Researcher: The target is an ACT domain-containing protein from Pseudomonadota, and the binder is a nanobody.

Target sequence: MTIGETDLATLLRTLDPVLDGNEWVFVRVGDSEVPKYMPYALASFREPEGMTLVMPRIKATEIEHSSAPMARITLRVHSSLEAVGLTAAVSRVLANDGISANMIAAYYHDHVFVPQALADRAMNCLRGLSRAGNSFDPRAC

Starting nanobody: DVQLQESGGGLVQAGGSLRLSCAASGSIASAVAVGWWRQAPGKEREFVARILKSGEISLADSVKGRFTISIDSAENTLALQMNRLKPEDTAVYYCFAELDARYWGQGTQVTVSS

Folding the sequences together gives this model.
Amino acid sequence: MTIGETDLATLLRTLDPVLDGNEWVFVRVGDSEVPKYMPYALASFREPEGMTLVMPRIKATEIEHSSAPMARITLRVHSSLEAVGLTAAVSRVLANDGISANMIAAYYHDHVFVPQALADRAMNCLRGLSRAGNSFDPRAC
Amino acid sequence: DVQLQESGGGLVQAGGSLRLSCAASGSIASAVAVGWWRQAPGKEREFVARILKSGEISLADSVKGRFTISIDSAENTLALQMNRLKPEDTAVYYCFAELDARYWGQGTQVTVSS
């Protein structure tokens, strides 16, 4: 039995994008610093260059290797990890408006990170995508 | 753009004191954080101290008890009082301000002789 929704049209109609109130950053920390910052991390990913953490900007003011601030948009629809097309549709509508997007697919929800300055435009694109459901036009955002 | 200018660096004997100052072209009171970083020769830049907009202060373990960070809102300046200086404090000290982006000063050299 599939956990979460797999039908693309239904996923788009029920996308329910919600903008988080915090500013977020992607940071790189060394192994000795991981215990200090892991409690604040929304997500972590180990790379050869160090540990990537996704964390609130205000908790990262002591970290040198930090991205520009990003907005987090949670897609509240429960998408299946086996669903096809959702990431592509979301990424395409944002790319068509020139918005850089980084996505984390968690167990229940996808989370989209965009430049903080473009948060409102990204939300408009995603709300437009959701309204369009079955007739999505990637150039309409 | 915010511009930051450090002053107060120089040569001092171990055990001595220096006071660094950072003048800003924009209001530092509205920044998410303001502070100091330093870079010793051949090393990566390291955190020294910062003040959050809330007033919360953080210092690196290596400088706790010796360094004090403060803001003069009337002069729109950030200060770093450095006491009981050690040779390992030798570095270029950079003022930073975190607003819409991170802004850095040009740096001021601090040299602590044995």

Where do they meet?

Modeller: The site centres on the target's helical R57 and I58 and the following loop, A60 to P69, with E23 on a nearby strand. Numbering is sequential along each chain, not an antibody scheme. Structures and mutation effects alike are computed, not measured.

Researcher: The first step is V32→F in CDR1, where valine rests against target R57. How does predicted affinity compare with the start?

Modeller: It is higher, so this becomes the parent sequence. F32 touches target R57, I58 and T61, while binder A33 leaves T61 and binder R50 loses its salt bridge to target E62. The ring's broader coverage probably outweighs those losses.

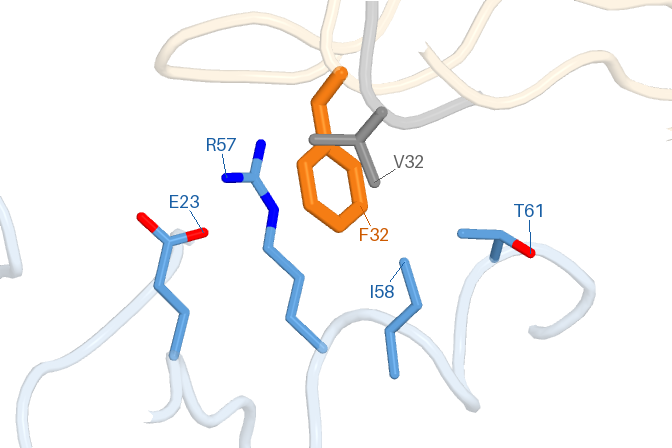
V32→F is shown with the old side chain gray, the new one orange, and target E23, R57, I58 and T61 blue. Throughout, dashed lines are the polar contacts of just the one model drawn; a bond that most other predictions lack is treated as absent in the text.

Researcher: L52→E replaces a CDR2 leucine lying against target I58. Does the variant lose predicted affinity?

Modeller: Yes, so leucine stays. The pose shifts: E52 forms a salt bridge with target R57, binder F32 trades I58 and T61 for E23, P69 and Q116, and binder S58 loses its hydrogen bond to target E62. The new charge pair apparently cannot repay that disruption.

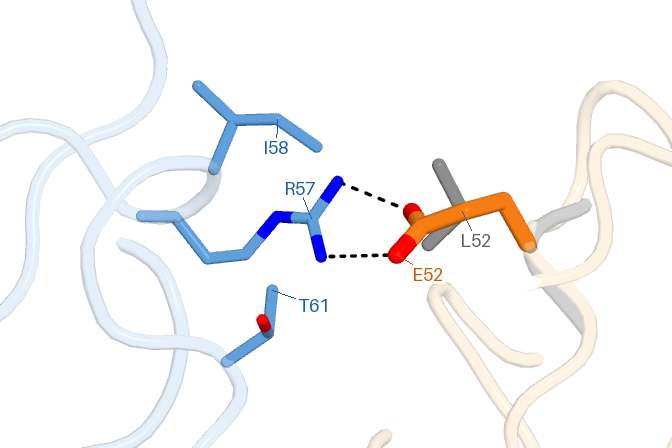
L52→E is shown near target R57, I58 and T61, with the old binder laid onto the new pose.

Researcher: E98→D and A101→G come together in CDR3. E98 lies against target R57 in a salt bridge; A101 has no steady contact. Which way do they push predicted binding?

Modeller: Upward, and both are carried forward. D98 keeps the bridge, G101 grazes target A68 and P69, and binder R102 now meets target S66. A shorter acid and a more flexible backbone may help the loop settle, but their contributions cannot be separated.

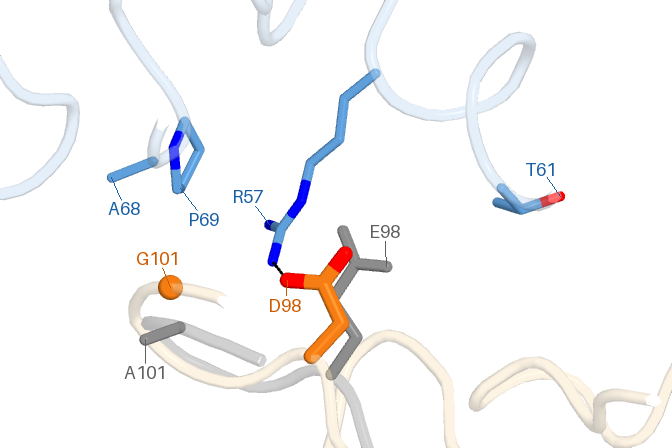
E98→D and A101→G are shown with target R57, T61, A68 and P69.

Researcher: D98→N and L99→I alter that bridging acid and a leucine with a backbone hydrogen bond to target R57. How does predicted affinity compare with the parent sequence?

Modeller: It falls far short, with no reliable pose, and both are dropped. Neutralizing the arginine's partner is a plausible cause, though isoleucine's branching near the backbone could also matter.

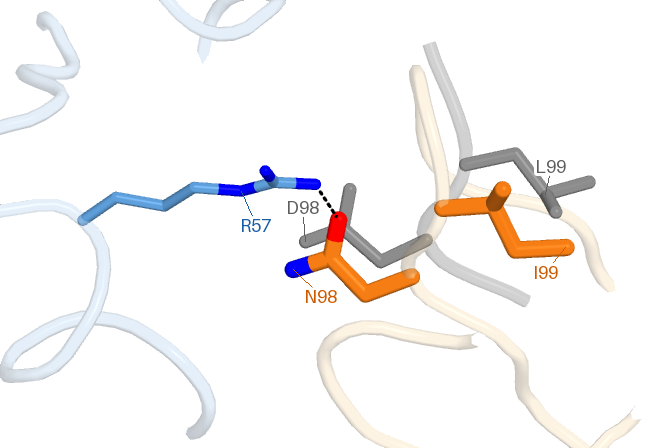
D98→N and L99→I are shown with target R57.

Researcher: L99→Y alone puts a ring where that backbone bond forms. Is predicted affinity lost?

Modeller: No, it is preserved, and the parent sequence stands. Y99 keeps the bond to target R57, suggesting this position works mainly through its backbone.

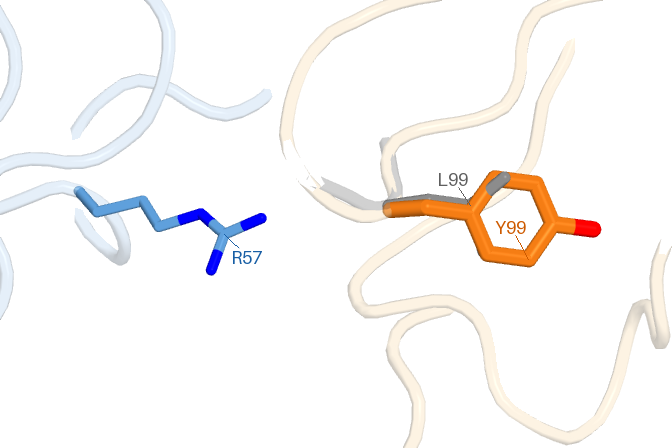
L99→Y is shown with target R57.

Researcher: F32→D puts an acid in place of the ring covering target R57 and I58. Which way does predicted binding move?

Modeller: Sharply downward, with no dependable pose, so F32 stays. A short, charged side chain probably cannot replace that nonpolar surface, even beside an arginine.

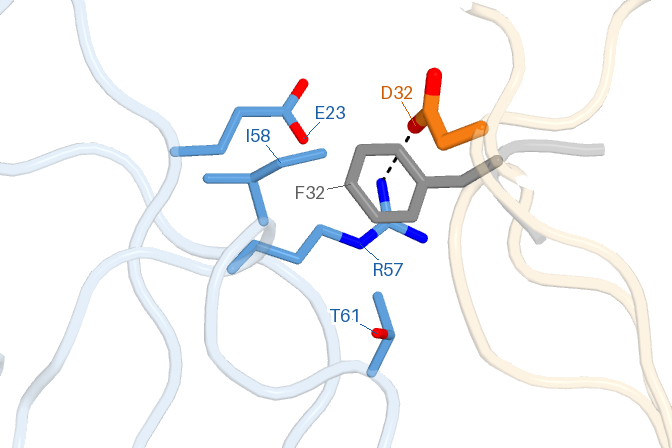
F32→D is shown with target E23, R57, I58 and T61.

Researcher: F32→V swaps the same ring for the original valine. Does predicted affinity drop?

Modeller: Yes, and the reversal is discarded. V32 reaches only target R57. Binder A33 regains target T61 and binder R50 its bridge to E62, but these again seem worth less than the ring.

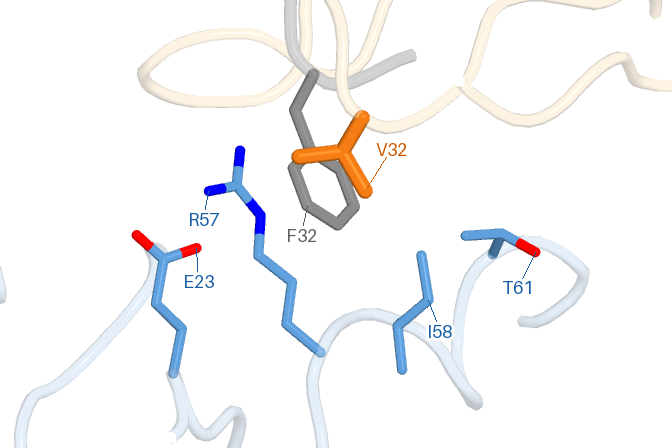
F32→V is shown with target E23, R57, I58 and T61.

Researcher: F32→E offers target R57 and I58 a longer acid instead of the ring. How does it compare with the parent sequence?

Modeller: Predicted binding is far weaker, so it is dropped. E32 touches target I58 without bridging to R57. The binder's A33 contact and R50 bridge return, but its L52 leaves I58. Negative charge seems poorly suited here, perhaps partly because target E23 is nearby.

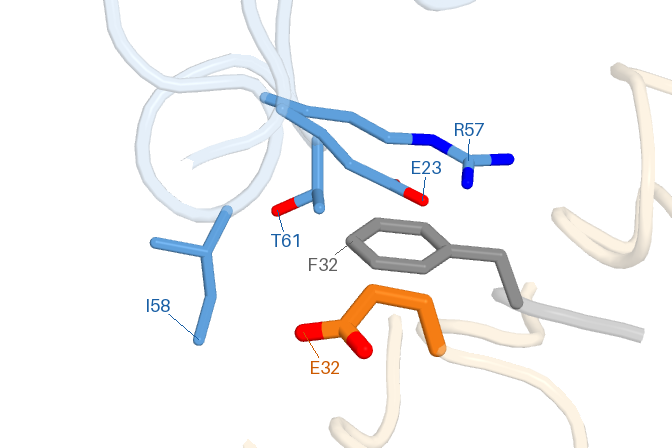
F32→E is shown with target E23, R57, I58 and T61.

Researcher: K53→S changes a CDR2 lysine with no lasting target contact. Where does it push predicted binding?

Modeller: Essentially nowhere, and K53 stays. Serine finds no steady partner either, which probably explains the indifference.

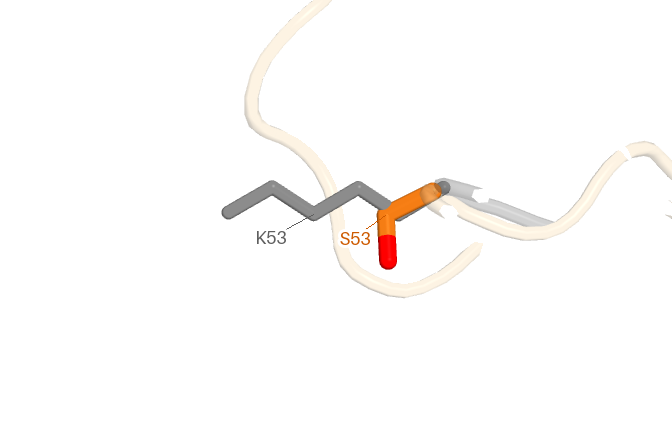
K53→S is shown with no target residue close enough to draw.

Researcher: L52→F comes with R102→L. L52 touches target I58 and T61; R102, in CDR3, touches S66 and hydrogen-bonds to the target backbone at A60, I63 and E64. Is predicted affinity lost?

Modeller: Yes, heavily. No convincing pose emerges, and neither is kept. Leucine's side chain cannot donate those hydrogen bonds, a likely cause, although extra bulk at 52 may contribute.

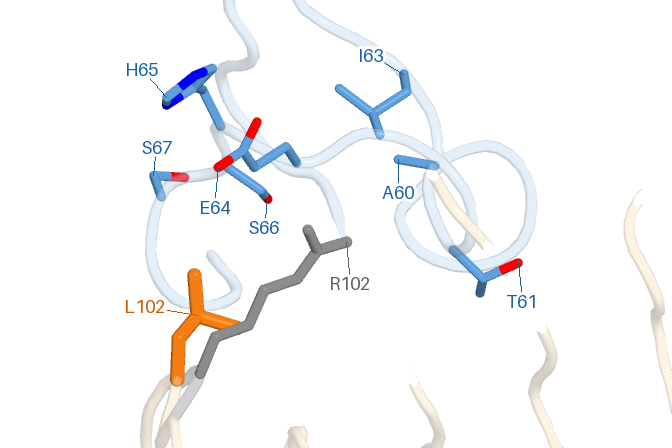
R102→L is shown near target A60, T61 and I63 through S67, with the variant laid onto the earlier pose.

Researcher: D100→S replaces a CDR3 acid that just brushes target A68 and P69. How does predicted affinity compare?

Modeller: It closely matches the parent sequence, which is retained. Serine brushes the same residues, so the charge appears dispensable.

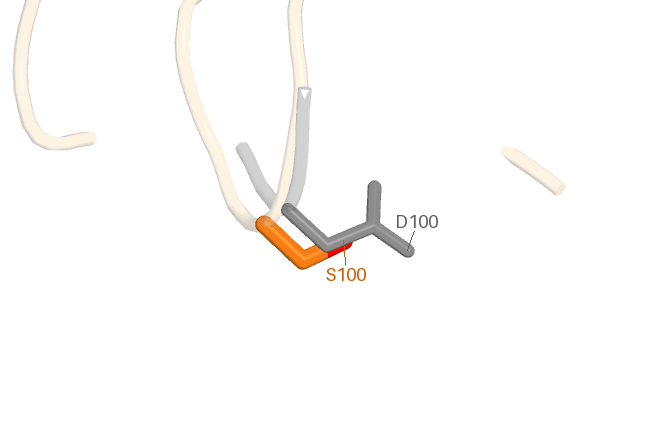
D100→S is shown with no target residue close enough to draw.

Researcher: D100→N changes that same lightly touching acid, while R50→S replaces a CDR2 arginine hydrogen-bonded to target T61. Which way does predicted binding go?

Modeller: Steeply downward, so both are discarded. N100 still skims target A68 and P69, but S50 has no steady partner, binder S58 loses its bond to E62, and binder R102 leaves S66. Losing the arginine is the likelier cause, though this pair cannot establish that.

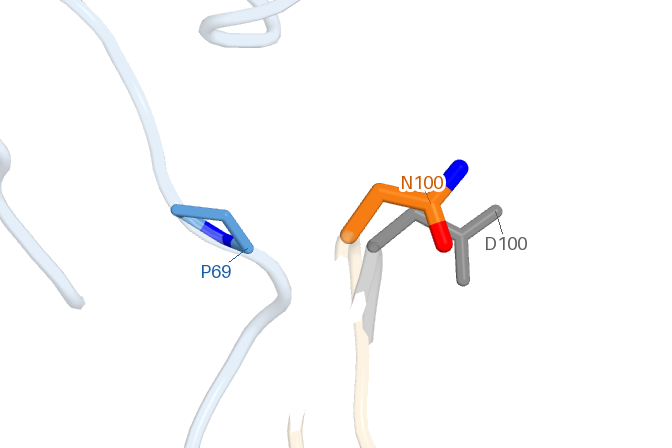
D100→N is shown with target P69.

Researcher: R50→G alone removes the side chain bonded to target T61. Does predicted affinity suffer?

Modeller: Yes, though less than with the pair, and R50 stays. Glycine makes no lasting contact, supporting the idea that this position needs arginine's reach.

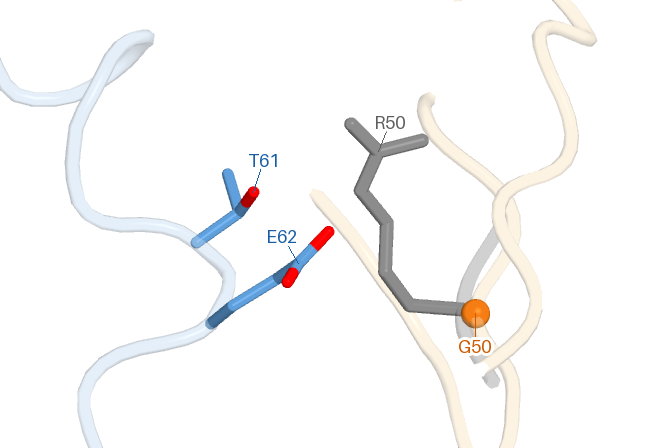
R50→G is shown with target T61 and E62.

Researcher: R102→F replaces the arginine that bonds to the target loop's backbone and touches S66. How does it compare with the parent sequence?

Modeller: Predicted affinity falls far short, with no trustworthy pose, so R102 stays. This isolates the position: bulk apparently cannot substitute for arginine's hydrogen-bond donors, consistent with the leucine variant.

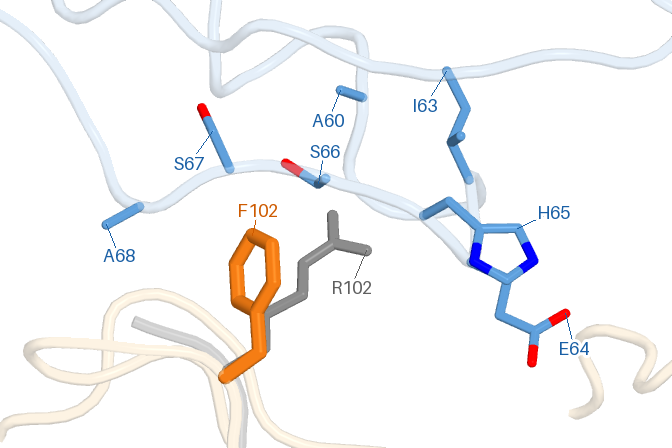
R102→F is shown near target A60 and I63 through A68, with the variant laid onto the earlier pose.

Researcher: S58→R changes the CDR2 serine hydrogen-bonded to target E62. Does it cost predicted affinity?

Modeller: No, it is about level, and serine is retained. Binder R58 forms a salt bridge with E62, while binder L52 leaves target T61. The gain and loss may cancel.

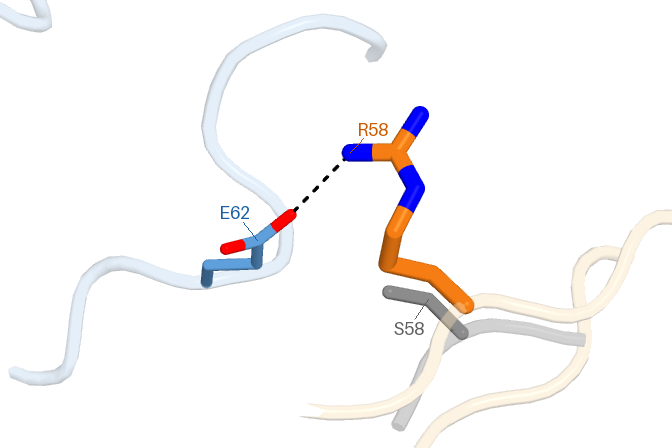
S58→R is shown with target E62.

Researcher: F32→I exchanges the ring on target R57 and I58 for a branched hydrocarbon. Which way does predicted binding shift?

Modeller: Downward, so F32 stays. Like valine, I32 reaches only target R57, and the binder's A33 contact and R50 bridge return. Nonpolar character alone seems insufficient without the ring's size or shape.

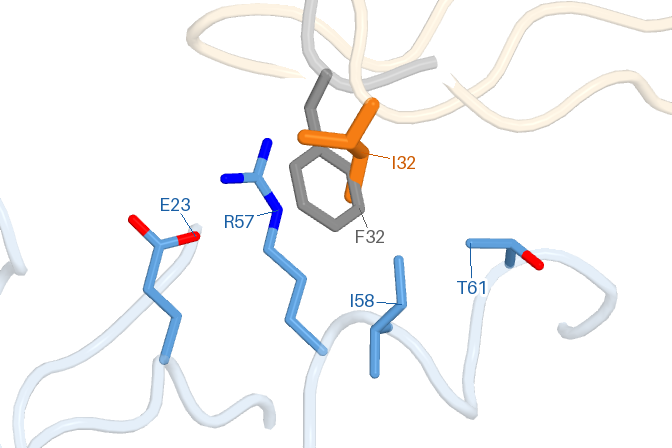
F32→I is shown with target E23, R57, I58 and T61.

Researcher: F96→L changes a residue at the base of CDR3 with no stable target contact. How does it compare?

Modeller: It outperforms the parent sequence in predicted affinity and is kept. L96 also lacks steady contact. Binder E44 approaches the like-charged target E64, and binder R102 leaves S66. These contacts do not explain the gain.

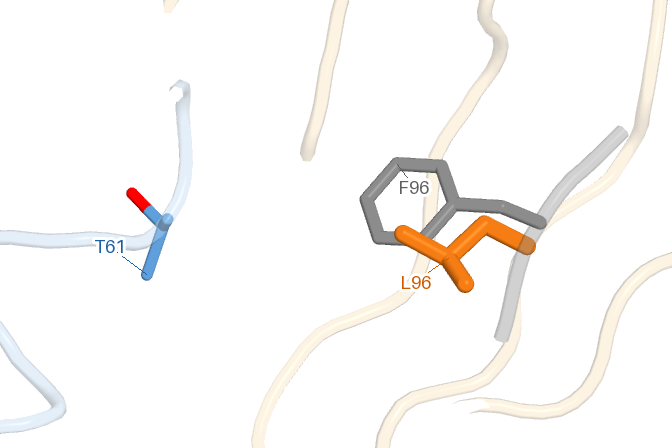
F96→L is shown with target T61.

Researcher: Which design is best overall?

Modeller: The one carrying V32→F, F96→L, E98→D and A101→G. It has a confidently modelled interface and is predicted to bind far better than the start.

Final nanobody: DVQLQESGGGLVQAGGSLRLSCAASGSIASAFAVGWWRQAPGKEREFVARILKSGEISLADSVKGRFTISIDSAENTLALQMNRLKPEDTAVYYCLADLDGRYWGQGTQVTVSS

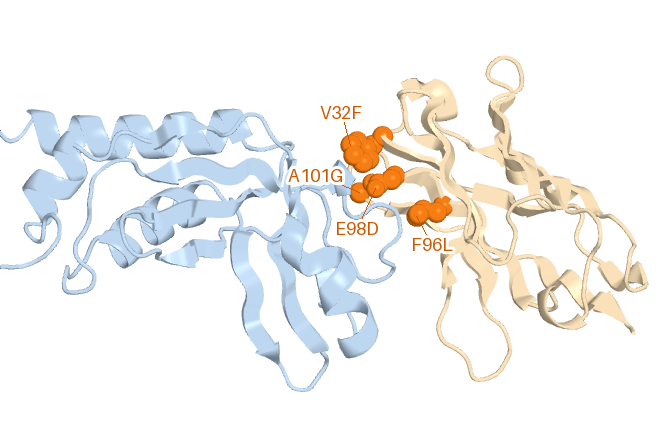
The final complex is shown with the target pale blue, the binder pale orange, and side chains that differ from the start as orange spheres.

Researcher: What does this target want from a binder?

Modeller: At the target's helix, the predictions favor an aromatic ring at binder position 32 over R57 and I58, leucine at 52 against I58, and an acid at 98 paired with R57. Along its loop, they favor long hydrogen-bond donors: binder R50 for T61, and R102 for the backbone of A60, I63 and E64. Binder framework residues W37, F47 and R45 also meet this loop but are untested.

Leucine is preferred to phenylalanine at binder position 96, while 53, 58, 99 and 100 tolerate the single mutations tried. The predictions argue against acids at 32 or 52, smaller nonpolar residues at 32, and replacing R50 or R102. An added salt bridge is no assurance of better predicted binding when it costs packing elsewhere.